Editing a minibinder against a GntR family regulator

The target, a GntR family transcriptional regulator from Actinomycetes, has this sequence: MIDYRIDRGSGVPAYVQIIEQTERALRMGTLRVGDKLPTAREVVAATAINPNTVLRAYRDLEQAGLVELRRGLGTFVTRSLARPGSEDDSPLRQEVTGWVARARTAGLERADVLALVTAVLDAHDNEQDSGIPGDRDRKKEEDA

The starting design, a 69-residue minibinder, has this sequence: SEEEYQRQYDVAYQMLYYKIRDEAKEELEAAGLSKGIAGSEALDALTDRRMAEQWPDALERFEAWAASQ

This is the structural model for those sequences.
Amino acid sequence: MIDYRIDRGSGVPAYVQIIEQTERALRMGTLRVGDKLPTAREVVAATAINPNTVLRAYRDLEQAGLVELRRGLGTFVTRSLARPGSEDDSPLRQEVTGWVARARTAGLERADVLALVTAVLDAHDNEQDSGIPGDRDRKKEEDA
Amino acid sequence: SEEEYQRQYDVAYQMLYYKIRDEAKEELEAAGLSKGIAGSEALDALTDRRMAEQWPDALERFEAWAASQ
Repeated sequence: MIDYRIDRGSGVPAYVQIIEQTERALRMGTLRVGDKLPTAREVVAATAINPNTVLRAYRDLEQAGLVELRRGLGTFVTRSLARPGSEDDSPLRQEVTGWVARARTAGLERADVLALVTAVLDAHDNEQDSGIPGDRDRKKEEDA
Repeated sequence: SEEEYQRQYDVAYQMLYYKIRDEAKEELEAAGLSKGIAGSEALDALTDRRMAEQWPDALERFEAWAASQ
């Protein structure tokens, strides 16, 4: 069963943290179709957050089509977000694991790692657009 | 069993929460009060208040149903 962890100092609302941790687990394949989510009571016991905050997150996940409340039974995963490159045994997962270990040893904190990965992704996306002749500034005006 | 009762209780609470939240969201959208951080906070506050108002009666009905099983 997934273990939610809430960082009250992060500035991120608790229900957003629940959604993000759920989506991450779905992408990593650690939470799979048919798995049951903890009840709001169980999450409260682990995190001391308001049960209604948990249920807000679960409603948003259900509206996104990722989970479903089954009457009398609880909330169950209905869709996976797993991709071949992000599964536990993938070569890319192994490369990122090694990189993260080195980054942490070098003193990068979570926020630093996230910012760096975002910047590299942004640079990669811009590189994909650089092949359009005469359009070096077109990105600021419109997309076709 | 105690575990079954607790599961049914938790699911009953969650079902009422969903109903109340959906209704509150529709009201706020119709009033033009559903957008941004302020709209999100208003929805949470309204849902929480209505849960507190309605759960005691819903719990009574749940307990009567559970006792009849």

The site combines helical target residues (R41, N52, L55, R56, R59 and neighbours), strand residues L69, R70 and T75, and loop residues T39, R71 and G72. The binder meets this arginine-rich surface mainly with its first helix, helped by its second. Nothing here is measured; every structure and effect is predicted.

All edits are to the binder. Each variant is compared with the parent sequence, meaning the best design so far.

On the first helix, D10 forms a salt bridge with target R41 and a hydrogen bond with target T39, M15 rests on target R71, and R21 lies against target R56. Is the D10N, M15Q, R21K variant expected to keep, gain or lose binding? It is likely to lose a great deal, and no reliable complex emerges. Removing the charge opposite R41 may be responsible, though the other edits could contribute.

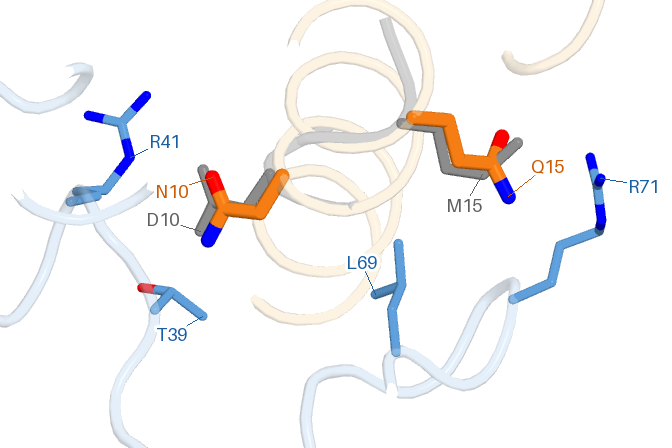
D10N and M15Q, overlaid on the parent pose near target T39, R41, L69 and R71, with old side chains gray, new ones orange and target residues blue. These views use one predicted model apiece and draw its polar contacts as dashes; a bond that most other predictions lack is treated as absent in the text.

V11 packs against target R71 and G72. On the second helix, I37 has no lasting target contact and S40 hydrogen-bonds to target R56. Is it true that V11E, I37E and S40D would impair recognition? No, predicted recognition improves greatly, and this variant becomes the parent sequence. E11 stays against R71 and adds a hydrogen bond to the G72 backbone. E37 makes no steady contact, D40 only grazes the target, and binder R7 and D10 stop packing on target L73 and T39, respectively. The new bond may help, as may extra negative charge near a positive surface, but no edit can be credited alone.

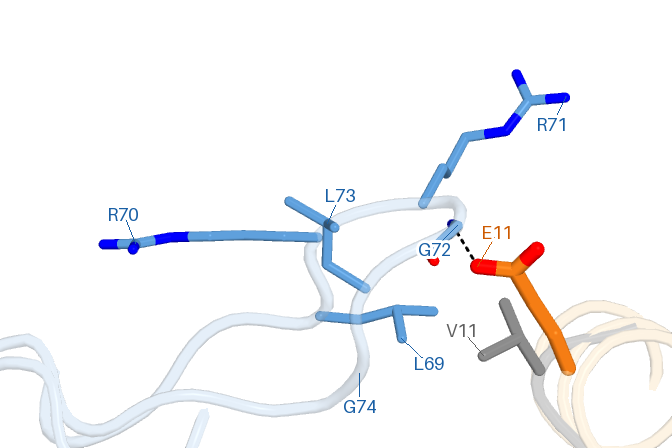
V11E beside target R71, G72 and their neighbours.

Y13 hydrogen-bonds to target N52 and packs on target L55, while K25 just brushes target Q63. Do Y13L and K25L do anything to binding? Yes, they weaken it sharply in the prediction. L13 still meets L55 but has no hydroxyl for N52, L25 makes no steady contact, and binder R21 stops packing on target R56. Hydrophobic contact alone may be insufficient at position 13.

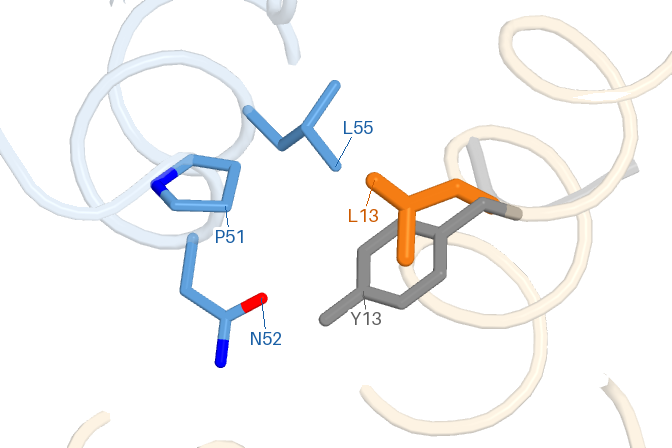
Y13L with target P51, N52 and L55.

Q6 lies against target R41, and D48, on the second helix, hydrogen-bonds to target N52. Do Q6L and D48N push affinity up or down? Up, according to the prediction, and both pass into the parent sequence. L6 and N48 keep the same contacts as their predecessors, so contacts do not explain the gain. Leucine may suit the hydrocarbon stem of R41, but that is conjecture.

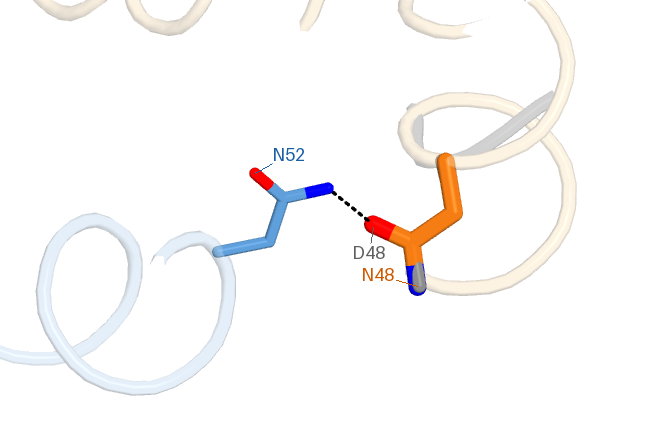
D48N with target N52.

L6 rests on target R41, and E11 meets target R71 and G72. Y17 packs on target N52, L55 and R56 and hydrogen-bonds to the N52 backbone. What happens when the binder carries L6M, E11R and Y17F? Binding probably deteriorates badly, with no dependable pose. Phenylalanine lacks the hydroxyl for that bond, and R11 would bring positive charge to R71; either could matter.

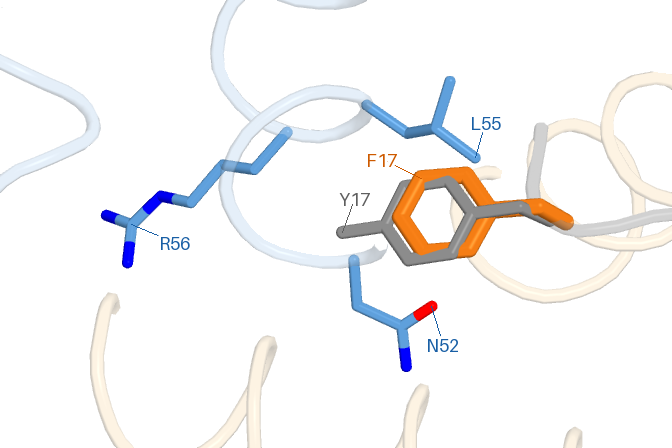
Y17F, overlaid on the parent pose by target N52, L55 and R56.

L6 touches target R41, E11 engages target R71 and G72, and N48 bonds to target N52. With L6Q, E11S and N48D, would binding get stronger? No, predicted binding stays about the same, and the parent sequence stands. Q6 and D48 keep their partners. S11 gives up packing on R71 but retains the G72 backbone bond, and binder Y18 gains a hydrogen bond to target E62. Position 11 therefore seems not to require an acid, although the edits may offset one another.

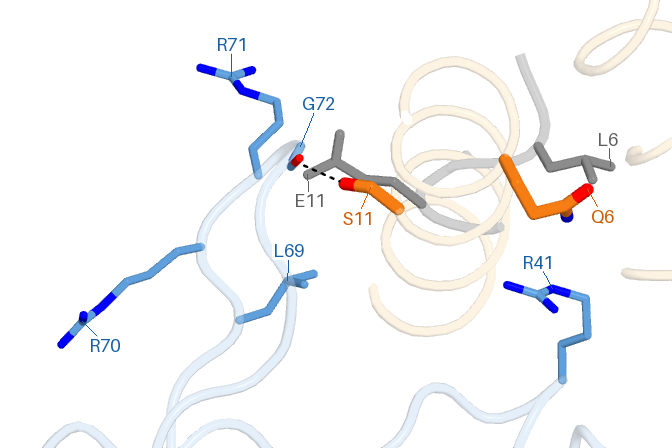
E11S and L6Q near target R41, R71 and G72.

Q14 sits against target L55 and L69 and hydrogen-bonds to target T75, while L6 and M15 rest on target R41 and R71. Is the L6W, Q14M, M15F variant expected to keep, gain or lose binding? A heavy loss is likely, as no convincing complex forms. Methionine cannot replace the amide's bond to T75, and the aromatic rings may crowd the arginines.

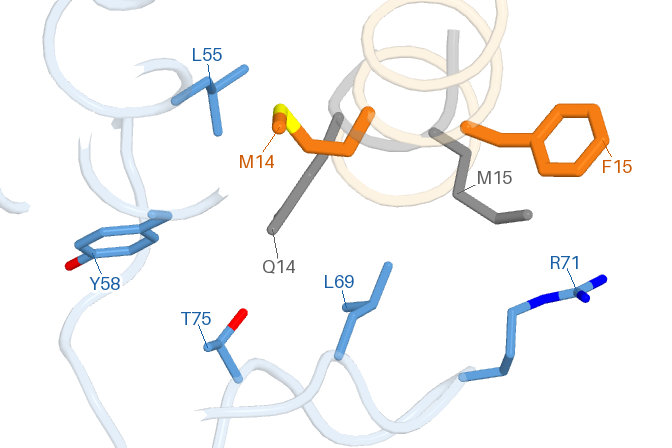
Q14M and M15F, overlaid on the parent pose near target L55, L69, R71 and T75.

Y13 and Q14 both pack on target L55, and they bond to target N52 and T75, respectively. Is it true that Y13D and Q14K would impair recognition? Yes, severely in the prediction, which finds no trustworthy pose. Placing charges against a leucine patch is probably costly, as is losing the tyrosine ring.

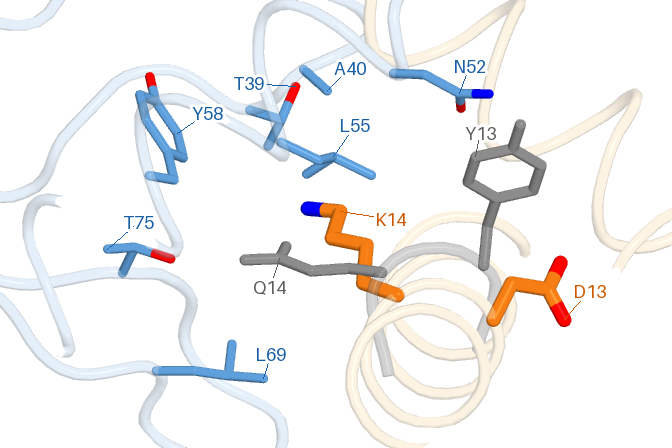
Q14K and Y13D, overlaid on the parent pose near target N52, L55, L69 and T75.

R7 only skims target G72, while Y13 and Y17 both bond to target N52 and cover target L55. Do R7M, Y13E and Y17F do anything to binding? Yes, modelled binding is much weaker. M7 still skims G72, and E13 hardly reaches target P51, N52 and L55. F17 preserves the ring's packing but loses the backbone bond. With neither tyrosine bonding to N52, the helix is probably less well anchored.

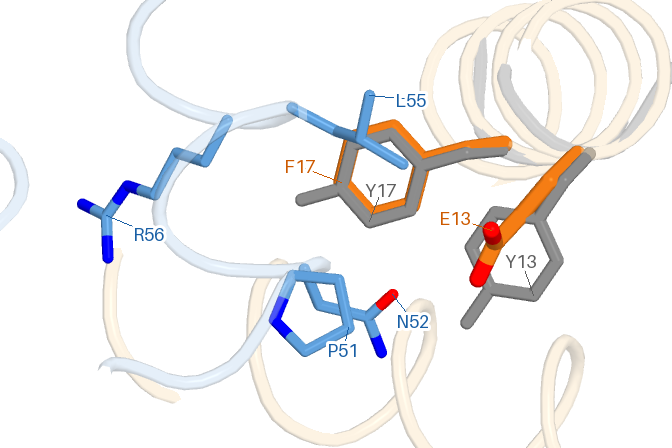
Y17F and Y13E with target P51, N52, L55 and R56.

R21 packs on target R56 and R59, despite sharing their charge. On the second helix, D44 forms a salt bridge with R56 and N48 bonds to target N52. Do R21E, D44P and N48Q push affinity up or down? Far down, by prediction. E21 gains a salt bridge with R59, but P44 only packs on R56, and Q48 loses the N52 bond. These losses, perhaps with a helix distorted by proline, appear to outweigh the new charge pair.

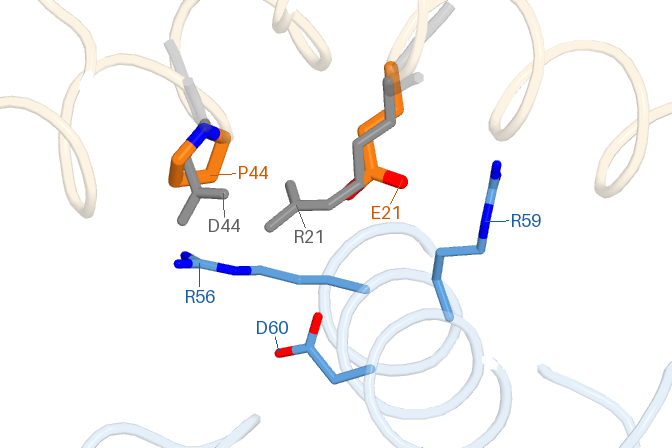
R21E and D44P near target R56, R59 and D60.

D10 pairs with target R41, Y13 engages target N52 and L55, and M15 lies on target R71. What happens with D10E, Y13I and M15Q? Binding probably falls steeply, and the binder finds no reliable placement. Isoleucine cannot supply the tyrosine's hydrogen bond, and glutamate, though still acidic, may be too long for the R41 pairing.

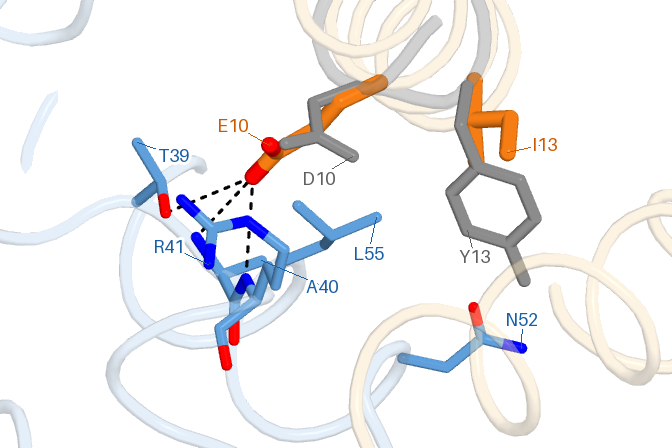
D10E and Y13I near target T39, R41, N52 and L55.

E11 lies against target R71 and bonds to the target G72 backbone, while D40 grazes target R56. With E11R and D40P, would binding get stronger? No, it is predicted to weaken drastically, leaving no credible pose. Repulsion between R11 and R71 is plausible, as is disturbance of the second helix by proline.

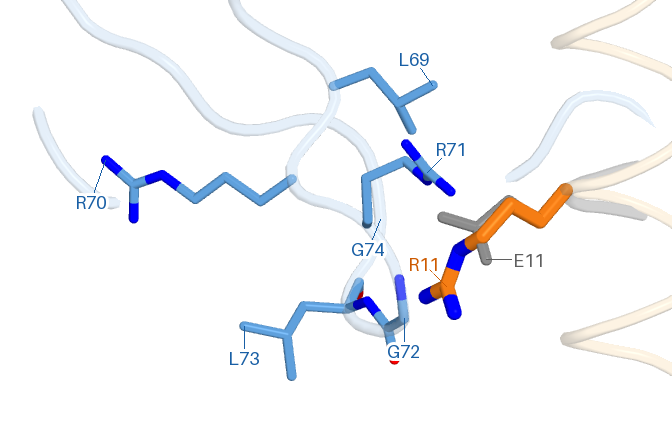
E11R, overlaid on the parent pose beside target R71, G72 and their neighbours.

Y18 packs on target R59 and L69, E11 meets target R71 and G72, and Y13 meets target N52 and L55. Is the E11R, Y13R, Y18A variant expected to keep, gain or lose binding? It is likely to lose heavily, with no settled pose. Removing these rings presumably strips away packing, while the added arginines face an already positive site.

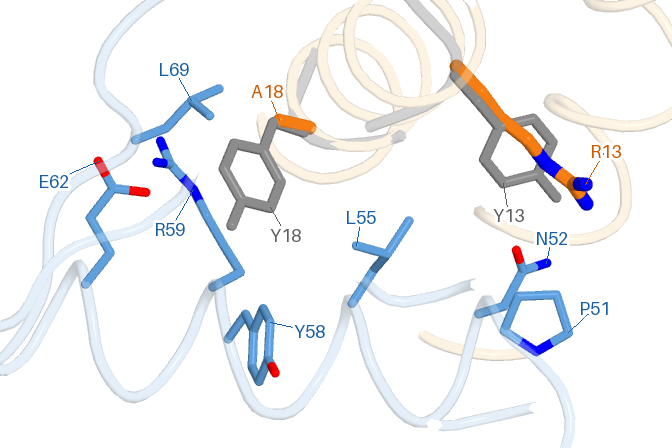
Y13R and Y18A, overlaid on the parent pose near target N52, L55, R59 and L69.

L6 rests on target R41, Q14 bonds to target T75 beside target L55 and L69, and K25 brushes target Q63. Is it true that L6F, Q14R and K25E would impair recognition? Yes, predicted recognition suffers greatly. F6 scarcely meets R41, and E25 still only brushes Q63. R14 keeps the leucine contacts and reaches target G74, but loses the T75 bond. Binder Y18 gains contact with L55, and binder F62 with target A40. The fit seems to shift without making up for the lost bond.

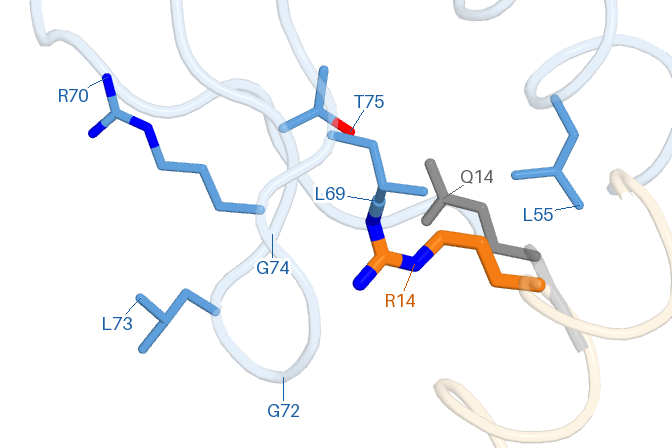
Q14R among target L55, L69, G74 and T75.

L6 and D10 both lie against target R41, with D10 supplying the salt bridge. Do L6F and D10N do anything to binding? Yes, computed binding is far weaker, and no pose is dependable. Asparagine has nearly aspartate's shape without its charge, which suggests that the bridge matters, though phenylalanine may share the blame.

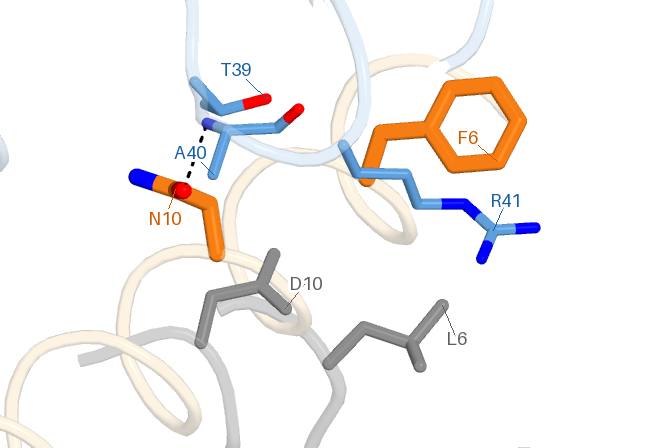
D10N and L6F near target T39, A40 and R41.

R7 skims target G72, and D10 pairs with target R41. D22 forms a salt bridge with target R59 and a hydrogen bond with target Q63. Do R7H, D10E and D22M push affinity up or down? Steeply down, the prediction says, with no reliable complex. Methionine can make neither of D22's polar links, and the longer acid may again sit poorly at R41.

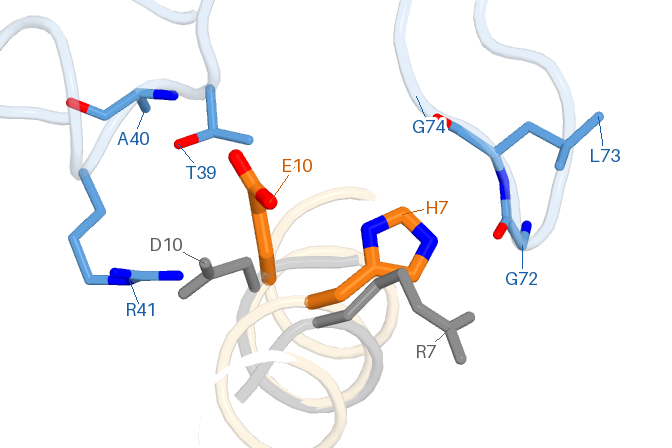
D10E and R7H, overlaid on the parent pose near target R41, G72 and L73.

D10 holds target R41 by charge, whereas D40 only grazes target R56. What happens with D10Q and D40W? Binding probably deteriorates greatly, and no convincing pose remains. Glutamine cannot form the salt bridge, and tryptophan removes another negative charge while adding bulk; either may contribute.

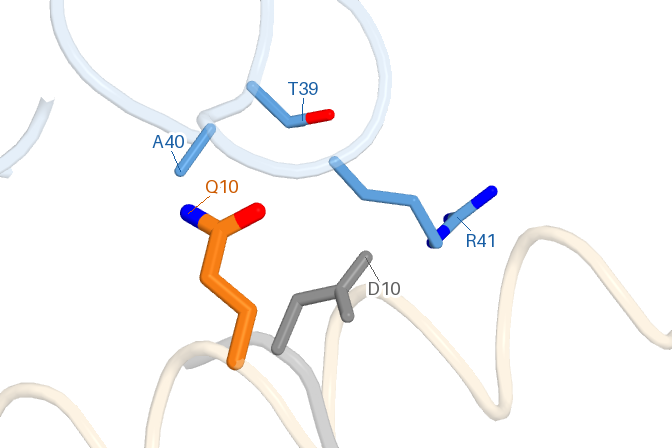
D10Q, overlaid on the parent pose by target T39, A40 and R41.

E11 engages target R71 and G72, and Y13 engages target N52 and L55. With E11Q and Y13P, would binding get stronger? No, it is expected to be far weaker, with no trustworthy pose. Proline is the likelier cause, since it removes the ring and can kink the main binding helix, whereas an uncharged serine was tolerated at position 11.

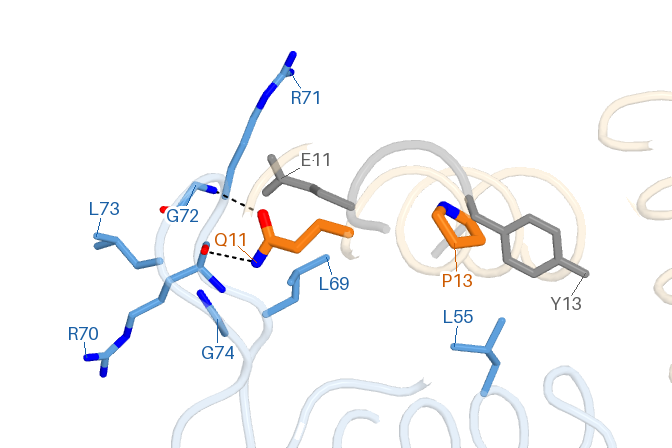
E11Q and Y13P near target L55, L69, R71 and G72.

The best design overall carries Q6L, V11E, I37E, S40D and D48N. Its interface is confidently modelled, and it is predicted to bind far better than the starting design. Its sequence is: SEEEYLRQYDEAYQMLYYKIRDEAKEELEAAGLSKGEAGDEALDALTNRRMAEQWPDALERFEAWAASQ

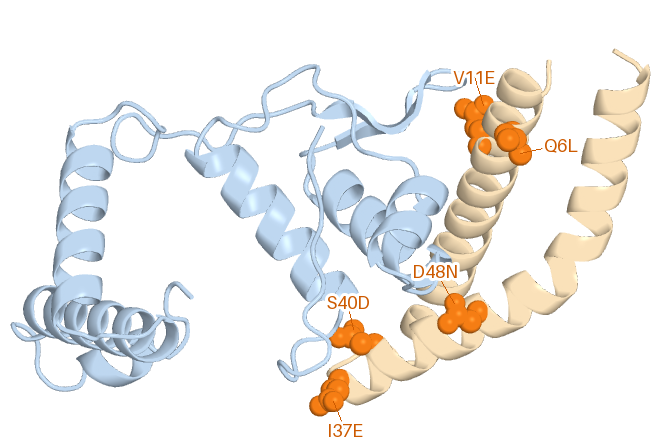
The whole final complex, with the target pale blue, the binder pale orange and side chains that differ from the start as orange spheres.

What does this target want from a binder? Because edits always came in groups, each preference is an inference. The predictions favor acids facing the target's arginines: binder D10 at R41, D22 at R59 and D44 at R56. Every variant replacing D10 fares much worse, even with glutamate. In the centre they favor side chains that both pack and hydrogen-bond: binder Y13 and Y17 at target N52 and L55, and binder Q14 at target L55, L69 and T75. Binder Y18 and M15 add packing on target R59, L69 and R71.

There is some freedom elsewhere on the binder. Position 11 accepts glutamate or serine, each bonding to the target G72 backbone. Position 48 accepts asparagine or aspartate for target N52, and position 6 accepts leucine or glutamine against target R41. The predictions argue against new positive charge at 11, 13 or 14, aromatic bulk at 6, proline within the helices, and replacements that keep the central packing but surrender its hydrogen bonds.